# Nanobody contacts with a barstar domain

The target is a barstar (barnase inhibitor) domain-containing protein from Mycobacterium.

Target sequence: MSYDVMIRRPDTDEVVWEANMTSNLVPMWRRAGADLAEFAGRTTEDVLPNLDAAISAMRAEPDTYRILNPPNGWGDFESCLAFLEAIRDACKTFGGNVVEVCR

Starting nanobody, numbered sequentially rather than by an antibody scheme: QVQLAETGGGLVQPGGARTLSCAASESLDVFEYMGWYRQAPGKPRELVAEISRDGGLRYGDSLKGRFTISRDNAANTVNLQMNNLAPEDTALYYCNAKIKVLGFLIGYWGQGTQVTVSS

Here is the predicted structure of the unmutated complex.
């Protein structure tokens, strides 16, 4: 019921960064243009445009995304935005690596 | 962004002792948890020791009280004292640091330092 996002070195399979988030937020990050399931196996550089665009869209019109807050309260707009920002920042810091996504 | 650097690994005789050190690029105060994990070839990575922001300690079951984790805020390091080492302690030892964010934890990993206990 959650997504594990990891950044791995391509040569050694070594994880350098990881984070986990409730899959209740799938509709929100998908609507924003950062469908994390589609990031699996892509490079840190390749996914940056999607992350930048999604973060900008969510910041520009927060109420458009808040209507997708999970009804059970596990996850919300603020945590989704923070999660995408953390992934974006990690992709910048740990460039030249591969994004892994596990459900 | 956090970078972690492990030092102190190497070859050690059975019954020996060793201290591993993990230097962080950020103040230790930013981390909810810091700790040490290890991985032997073909095995999953396992917890060795973890220290929380408020000083809470957690140790892996396989250590039998031989290892002590501590933090040195002045040196900005988290240290693992290992005593009475045995061949089964041979592994790549990784530093891990976790930052708490809204509704999730972010984990950072070092590159690891090898500890080899001769048979």
């Amino acid at each position: 019921m959650s997504y594990d996002v990891m950044i791995r070195r391509p040569d050694t399979d070594e994880v350098v960064w990881e984070a986990n988030m409730t899959s209740n937020l799938v509709p929100m990050w998908r609507r924003a243009g950062a469908d994390l399931a589609e990031f699996a196996g892509r490079t840190t550089e390749d996914v940056l445009p999607n992350l930048d665009a999604a973060i900008s869209a969510m910041r520009a019109e927060p109420d458009t995304y808040r209507i997708l807050n999970p009804p059970n309260g596990w996850g919300d707009f603020e945590s989704c935005l923070a999660f995408l920002e953390a992934i974006r920042d990690a992709c910048k810091t740990f460039g030249g690596n591969v994004v892994e996504v596990c459900r | 962004q956090v970078q972690l650097a492990e030092t102190g690994g190497g070859l050690v005789q059975p019954g020996g002792a060793r201290t591993l050190s993990c230097a962080a690029s950020e103040s230790l105060d930013v981390f909810e948890y810091m700790g040490w994990y290890r991985q032997a070839p073909g095995k999953p990575r396992e917890l060795v020791a973890e220290i929380s922001r408020d000083g809470g300690l957690r140790y892996g079951d396989s250590l039998k009280g031989r290892f002590t984790i501590s933090r040195d805020n002045a040196a900005n390091t988290v240290n693992l004292q290992m005593n009475n080492l045995a061949p089964e302690d041979t592994a790549l030892y990784y530093c891990n640091a976790k930052i708490k964010v809204l509704g999730f934890l972010i984990g950072y990993w070092g590159q690891g330092t090898q500890v080899t206990v001769s048979s």

All structures and effects on binding described here are computed, so they are plausible estimates rather than measurements.

## CDR3 and its side-chain contacts

The mutant L102R is expected to leave affinity about the same as that of the starting design. Leu102, in the binder's third complementarity-determining region (CDR3), rests against the target's helical residues Glu78 and Ser79. Arginine keeps these contacts and adds salt bridges to target Asp76 and Glu78. The charges are complementary, but the cost of stripping water from them may cancel the gain. Leucine is retained.

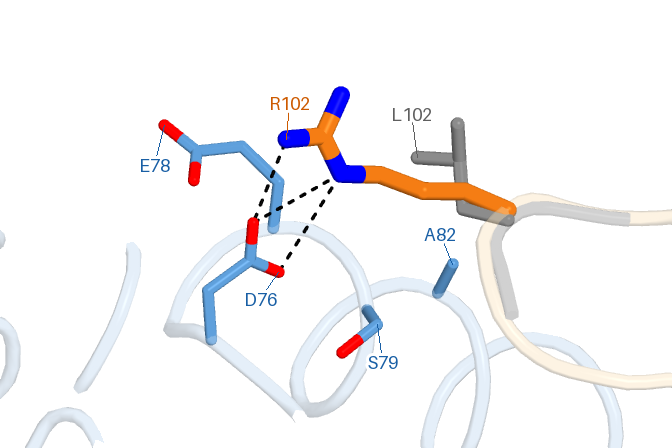
L102R is shown with the old side chain in gray, the new one in orange, and target Asp76, Glu78, Ser79 and Ala82 in blue. In every panel, a dashed line is a polar contact in that particular model; the text follows the consensus of the predictions, so the two can differ.

The double mutant V101W/Y108I is strongly disfavored by the calculation. In the starting binder, Val101 only grazes target Ala82, while Tyr108 lies against the aromatic rings of target Trp17 and Phe94. With bulk added at one position and a ring removed at the other, the nanobody can no longer be placed reliably on the target. Either change could be responsible, and neither is kept.

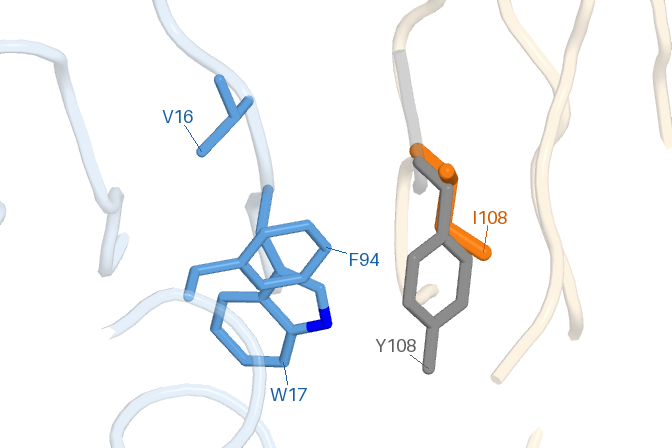
Y108I is shown beside target Val16, Trp17 and Phe94.

F104V/L105I is expected to reduce affinity greatly. The binder's Phe104 sits in a hydrophobic patch formed by the target's strand residues Ala19 and Met21 and helix residues Ala82, Phe83 and Ala86. Its neighbor Leu105 only brushes target Glu18, Ala19 and Asn20. The mutant has no dependable modelled position and is discarded. Loss of the phenyl ring is the likelier cause, although the changes are not tested apart.

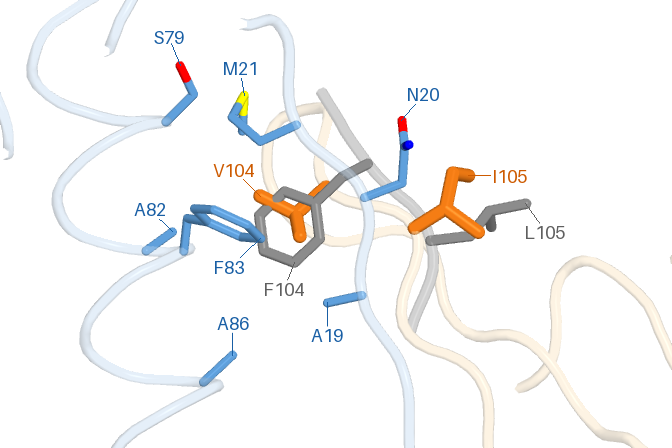
F104V/L105I appears with target residues including Ala19, Met21, Ala82, Phe83 and Ala86.

The calculation favors L105Y/Y108V, which becomes the best design so far. The binder's Tyr105 touches the target as lightly as leucine does, and Val108 has only glancing contact with target Val16, Trp17 and Phe94. The gains appear in the nanobody framework, where Gln3 now meets target Thr93 and Phe94, and binder Tyr94 meets target Glu14. A smaller residue at 108 may let the framework settle closer, but the credit belongs to the pair.

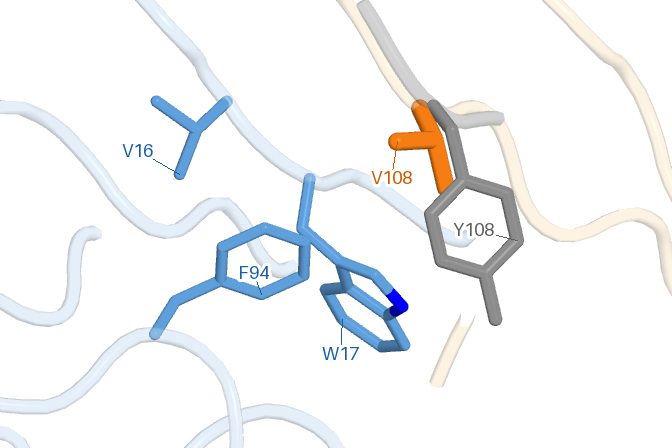
Y108V is shown beside target Val16, Trp17 and Phe94.

Made on this new background, F104Y is strongly disfavored by the calculation. The change adds only a hydroxyl group to the ring, yet no convincing complex is modelled. The nonpolar patch around target Met21 and Phe83 probably offers that group neither room nor a hydrogen-bonding partner, and Phe104 stays in the binder.

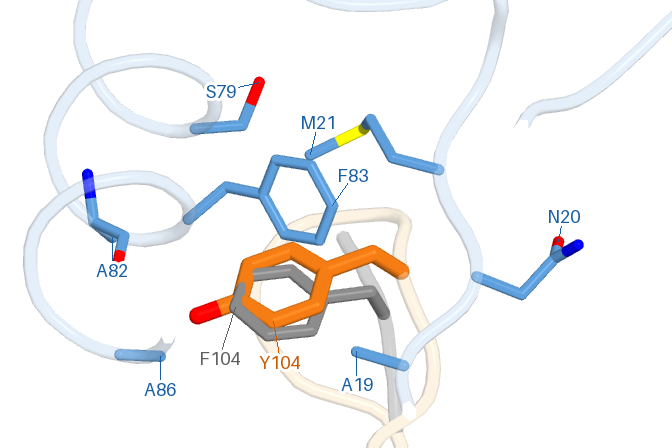
F104Y is drawn among target residues including Met21, Ala82, Phe83 and Ala86.

For I106D/V108I, a large reduction in affinity is expected. The binder's Ile106 normally covers target Trp17 and Ala86, whereas Val108 makes little contact. The mutant lacks a well-defined placement and is dropped. Putting aspartate's charge against a nonpolar surface is a plausible cause, but Ile108 is also present in an earlier disfavored pair and may contribute.

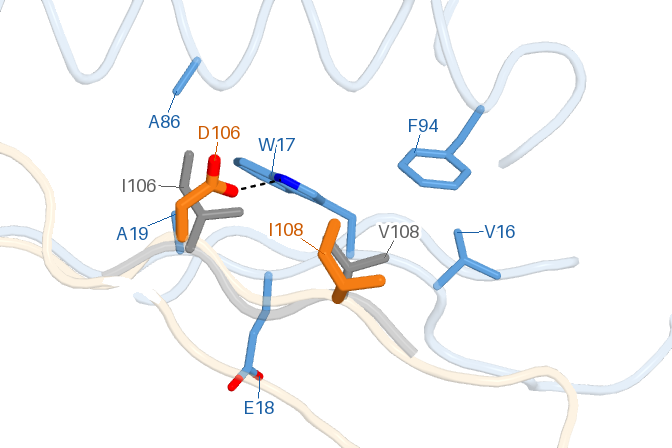
I106D/V108I is shown near target Val16, Trp17, Ala86 and Phe94.

The mutant F104H/Y105A is strongly disfavored by the calculation and is set aside. Histidine brings a smaller, more polar ring to the hydrophobic patch, while alanine removes a side chain that only skims the target's strand. The complex is too uncertain for new contacts to be read. Given the response to F104Y, the histidine is the main suspect.

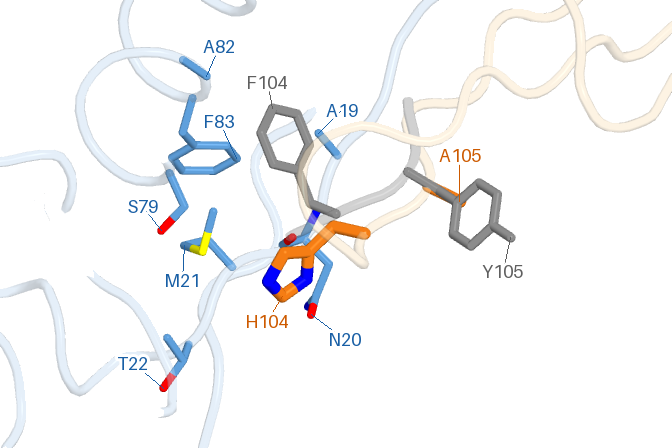
F104H/Y105A is laid onto the earlier design's pose, near target Ala19, Asn20, Met21 and Phe83.

## The target strand from Val16 to Met21

G103A is expected to reduce affinity sharply. The binder's Gly103 has no consistent contact with the target. Alanine reaches target Met21, and a backbone hydrogen bond forms between binder Tyr105 and target Asn20, but the framework packing through Gln3 and Tyr94 is lost. The loop may need a backbone shape that alanine adopts poorly, so that a local gain disturbs distant contacts. The change is not kept.

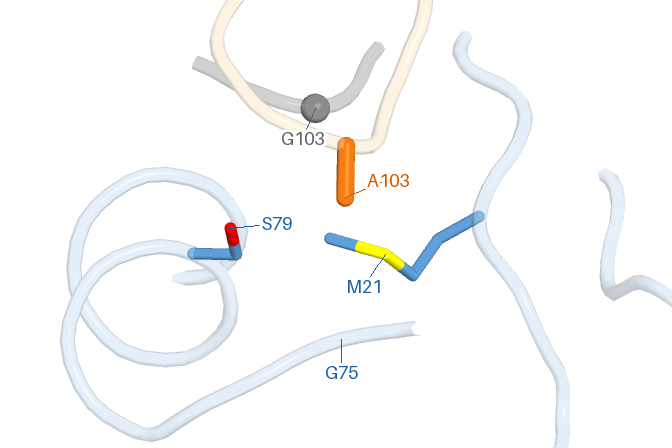
G103A is shown with target Met21, Gly75 and Ser79.

The calculation disfavors V101P/G107L. Proline gives up the binder's faint contact with target Ala82. Leu107 preserves the backbone hydrogen bond that Gly107 makes to target Glu18 and also leans against that residue. Binder Tyr105 gains packing and a backbone hydrogen bond with target Asn20, but binder Phe104 loses target Ala19, and framework Trp109 loses its hydrogen bond to target Glu18. Contacts thus seem to be traded along the strand at a net cost, and the pair is dropped.

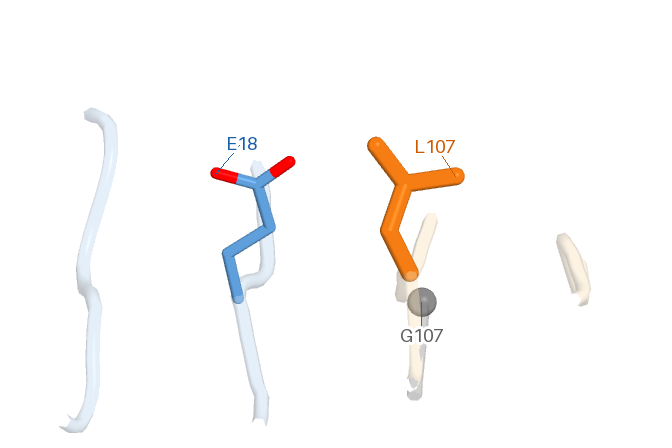
G107L is shown next to target Glu18.

On its own, G107L is strongly disfavored by the calculation and is not retained. Leucine again keeps the backbone bond, and it now lies against target Glu18 and Ala19. In the framework, however, Tyr94 separates from target Glu14 and Trp109 from target Val15. A branched, nonpolar side chain may fit poorly beside the acidic Glu18. The contacts do not explain why the penalty is milder when V101P is present.

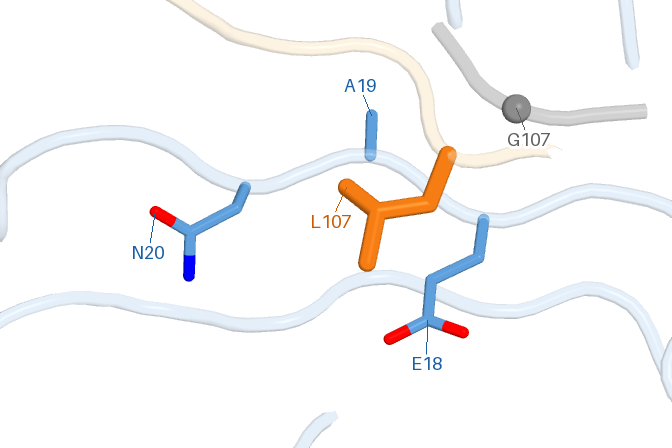
G107L is drawn with target Glu18, Ala19 and Asn20.

R58K/G107S is expected to have little effect on affinity. Binder position 58, in CDR2, makes no lasting contact as either arginine or lysine. Ser107 maintains the backbone bond to target Glu18 and adds some packing against it. A small polar side chain therefore appears acceptable here, but the best design so far is unchanged.

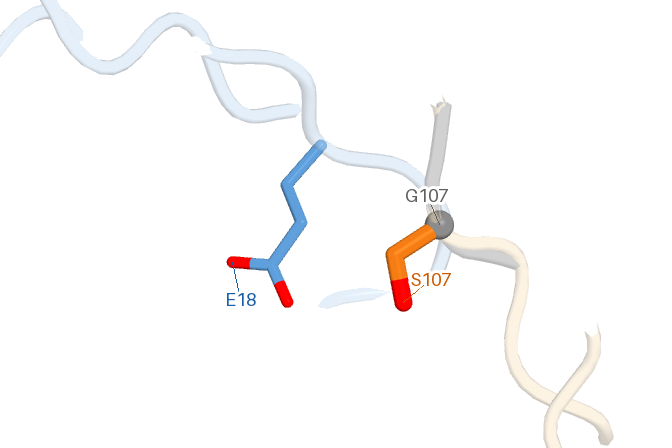
G107S is shown next to target Glu18.

The calculation neither favors nor disfavors Y105R. Like tyrosine, arginine at this binder position only skims target Glu18, Ala19 and Asn20. When such different residues behave alike, the side chain probably contributes little to the interface. The arginine is not carried forward.

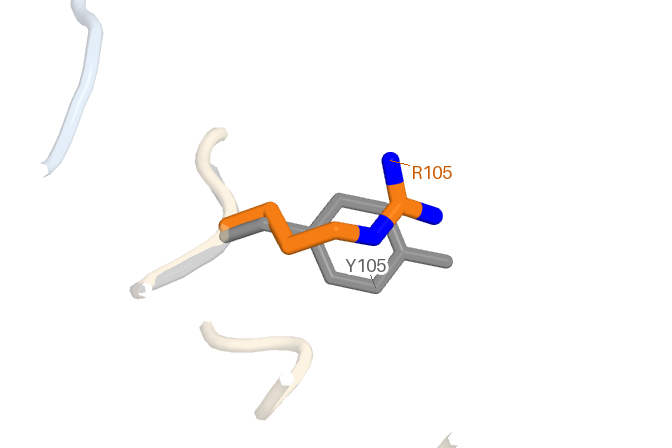
Y105R is shown with no target residue close enough to be drawn.

G107K is expected to enhance affinity, and the mutant becomes the best design so far. The binder's Lys107 holds the backbone hydrogen bond to target Glu18 and also rests against that residue. Leucine and serine do the same without benefit, so packing alone is an unlikely explanation. Lysine's flexible chain and positive charge may suit the nearby carboxylate, although no salt bridge is modelled.

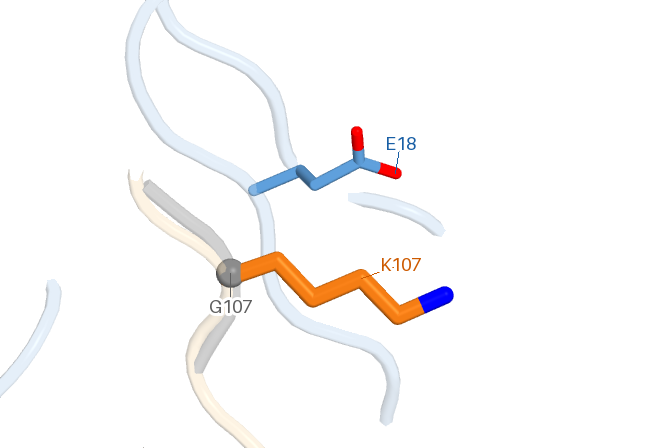
G107K is shown next to target Glu18.

## The surfaces around target Met21 and Trp17

The pair G103N/Y105L is favored by the calculation, and both changes enter the best design so far. Binder Asn103 settles against target Met21, which glycine only grazes in the preceding design. Leu105 restores the starting residue and remains peripheral, while binder Phe104 loses contact with target Ala19. Asparagine adopts glycine-like backbone angles more readily than alanine does, so it may reach Met21 without straining the loop. Its effect is not isolated from that of Y105L, however.

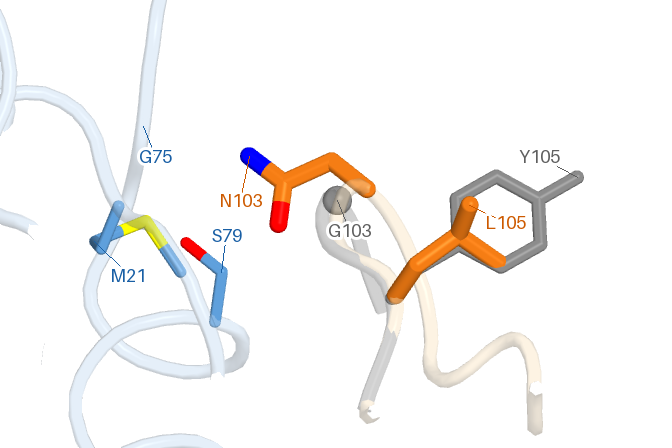
G103N/Y105L appears with target Met21, Gly75 and Ser79.

A large loss of affinity is expected from L102A/F104V, which is discarded. Binder Ala102 no longer reaches target Glu78 or Ser79 and merely brushes Ala82. Val104 still meets target Ala82 and Phe83 but loses Met21 and Ala86, and binder Asn103 also leaves Met21. Together, the shortened side chains seem unable to span the target's helix and strand.

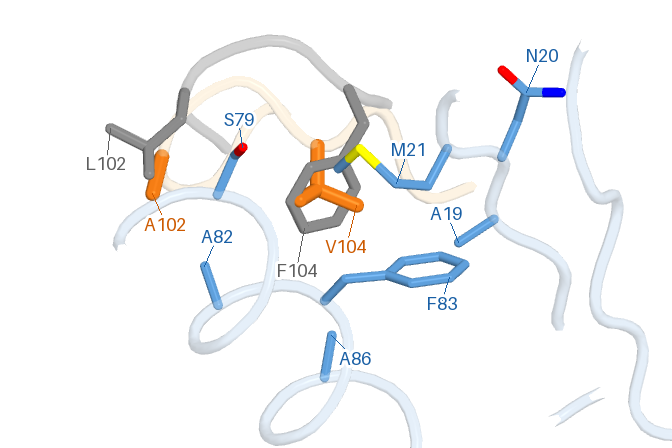
L102A/F104V is shown near target Met21, Ser79, Ala82, Phe83 and Ala86.

The calculation strongly disfavors V108P, so valine stays. Proline keeps light contact with target Val16 and Trp17 but not Phe94. New hydrogen bonds link binder Gln1, Asn103 and Leu105 to target Trp17, Ser79 and Asn20, respectively. Against this, binder Gln1 loses a backbone hydrogen bond to target Thr93, Gln3 leaves target Phe94, and Leu102 leaves target Glu78. Proline probably distorts the binder's backbone between Lys107 and Trp109, both of which pair with the target strand.

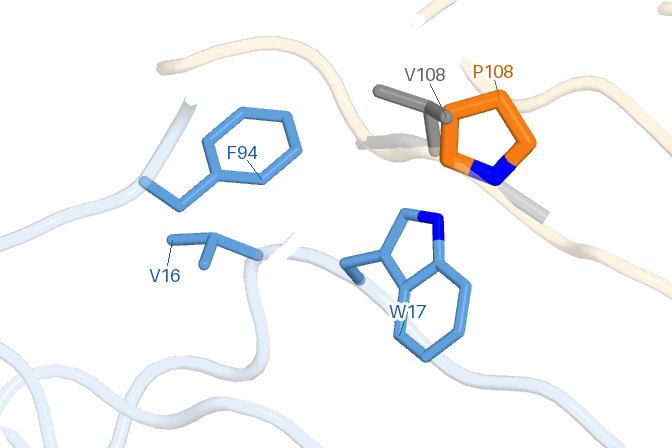
V108P is shown beside target Val16, Trp17 and Phe94.

With N103D, affinity is expected to stay about the same. The binder's aspartate exchanges packing against target Met21 for a hydrogen bond to target Ser79, and binder Leu102 loses its contact with that serine. Aspartate resembles asparagine in its backbone preferences, which fits the idea that loop shape matters here. Asparagine is retained.

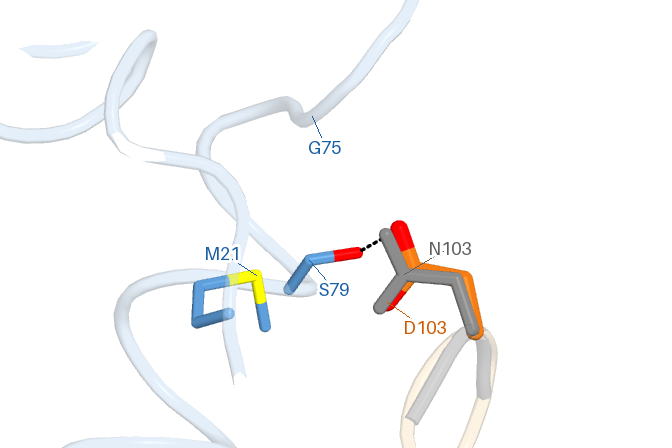
N103D is drawn with target Met21, Gly75 and Ser79.

I106R/V108F is strongly disfavored by the calculation and is not kept. Binder Arg106 still lies on target Trp17 and hydrogen-bonds to the backbone of Glu18, but it loses Ala86, and binder Phe108 finds no stable partner. The nanobody shifts, bringing its Asn103 against target Gly75 and Ser79 while its Gln1 leaves target Trp17 and Thr93. The larger side chains may not fit the previous arrangement, though their separate roles are unknown.

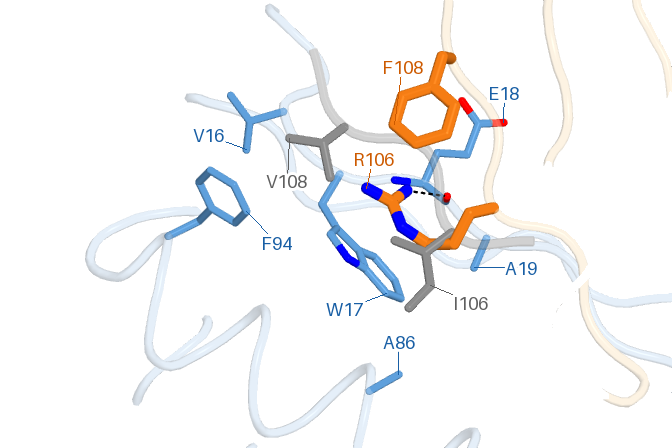
I106R/V108F appears near target Trp17, Glu18, Ala86 and Phe94.

F104L is expected to reduce affinity. Leucine maintains contact with target Met21 and Phe83 but not with Ala82 or Ala86. Its binder neighbors loosen too, with Leu102 leaving target Ser79 and Asn103 leaving target Met21. Hydrophobic character alone is apparently insufficient without the breadth of the phenyl ring, and phenylalanine is kept.

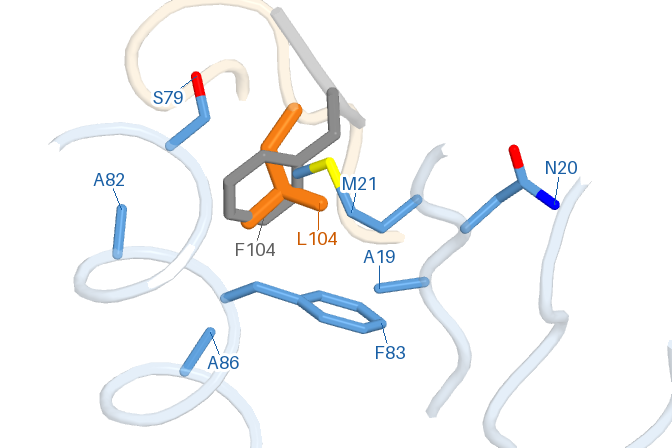
F104L is drawn among target residues including Met21, Ala82, Phe83 and Ala86.

## The interface as a whole

The best design overall differs from the start by G103N/G107K/Y108V, position 105 having returned to leucine. The calculation strongly favors it over the starting nanobody and models its interface with confidence.

Final sequence: QVQLAETGGGLVQPGGARTLSCAASESLDVFEYMGWYRQAPGKPRELVAEISRDGGLRYGDSLKGRFTISRDNAANTVNLQMNNLAPEDTALYYCNAKIKVLNFLIKVWGQGTQVTVSS

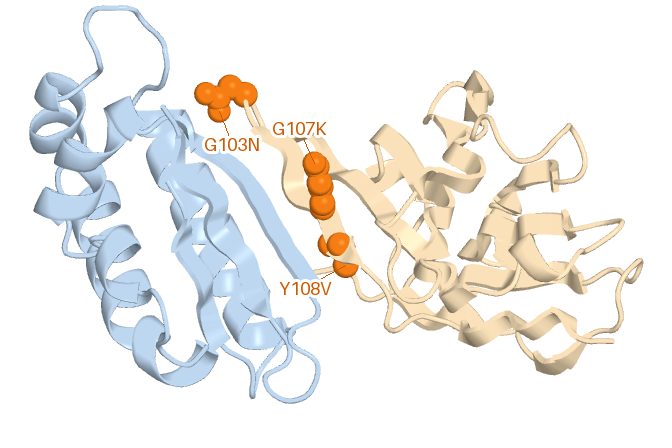
The final complex is shown with the target in pale blue, the binder in pale orange, and side chains that differ from the start as orange spheres.

The predictions favor a binder with a hydrophobic center. Phe104 covers target Met21, Ala82, Phe83 and Ala86, flanked by Ile106 on target Trp17 and Ala86 and by Leu102 on target Glu78 and Ser79. Alongside, the backbones of binder Lys107 and Trp109 pair with target Glu18 and Val16. The framework extends the interface, with Gln1 and Gln3 at target Thr93 and Phe94, Tyr94 at target Glu14, and Gln111 at target Arg9.

Among the binder residues tried, the calculation prefers phenylalanine at 104 and lysine at 107. It also favors asparagine at 103 and the compact valine at 108, although each arrives with a second change. Aspartate serves about as well at 103, arginine is tolerated at 102, and position 105 accepts quite different side chains.

The predictions argue against smaller or more polar residues at 104, alanine at 103, leucine at 107, proline at 108 and, on the evidence of paired changes only, charge at 106. Overall, they favor side chains that suit their local surface while leaving the strand pairing and framework contacts intact.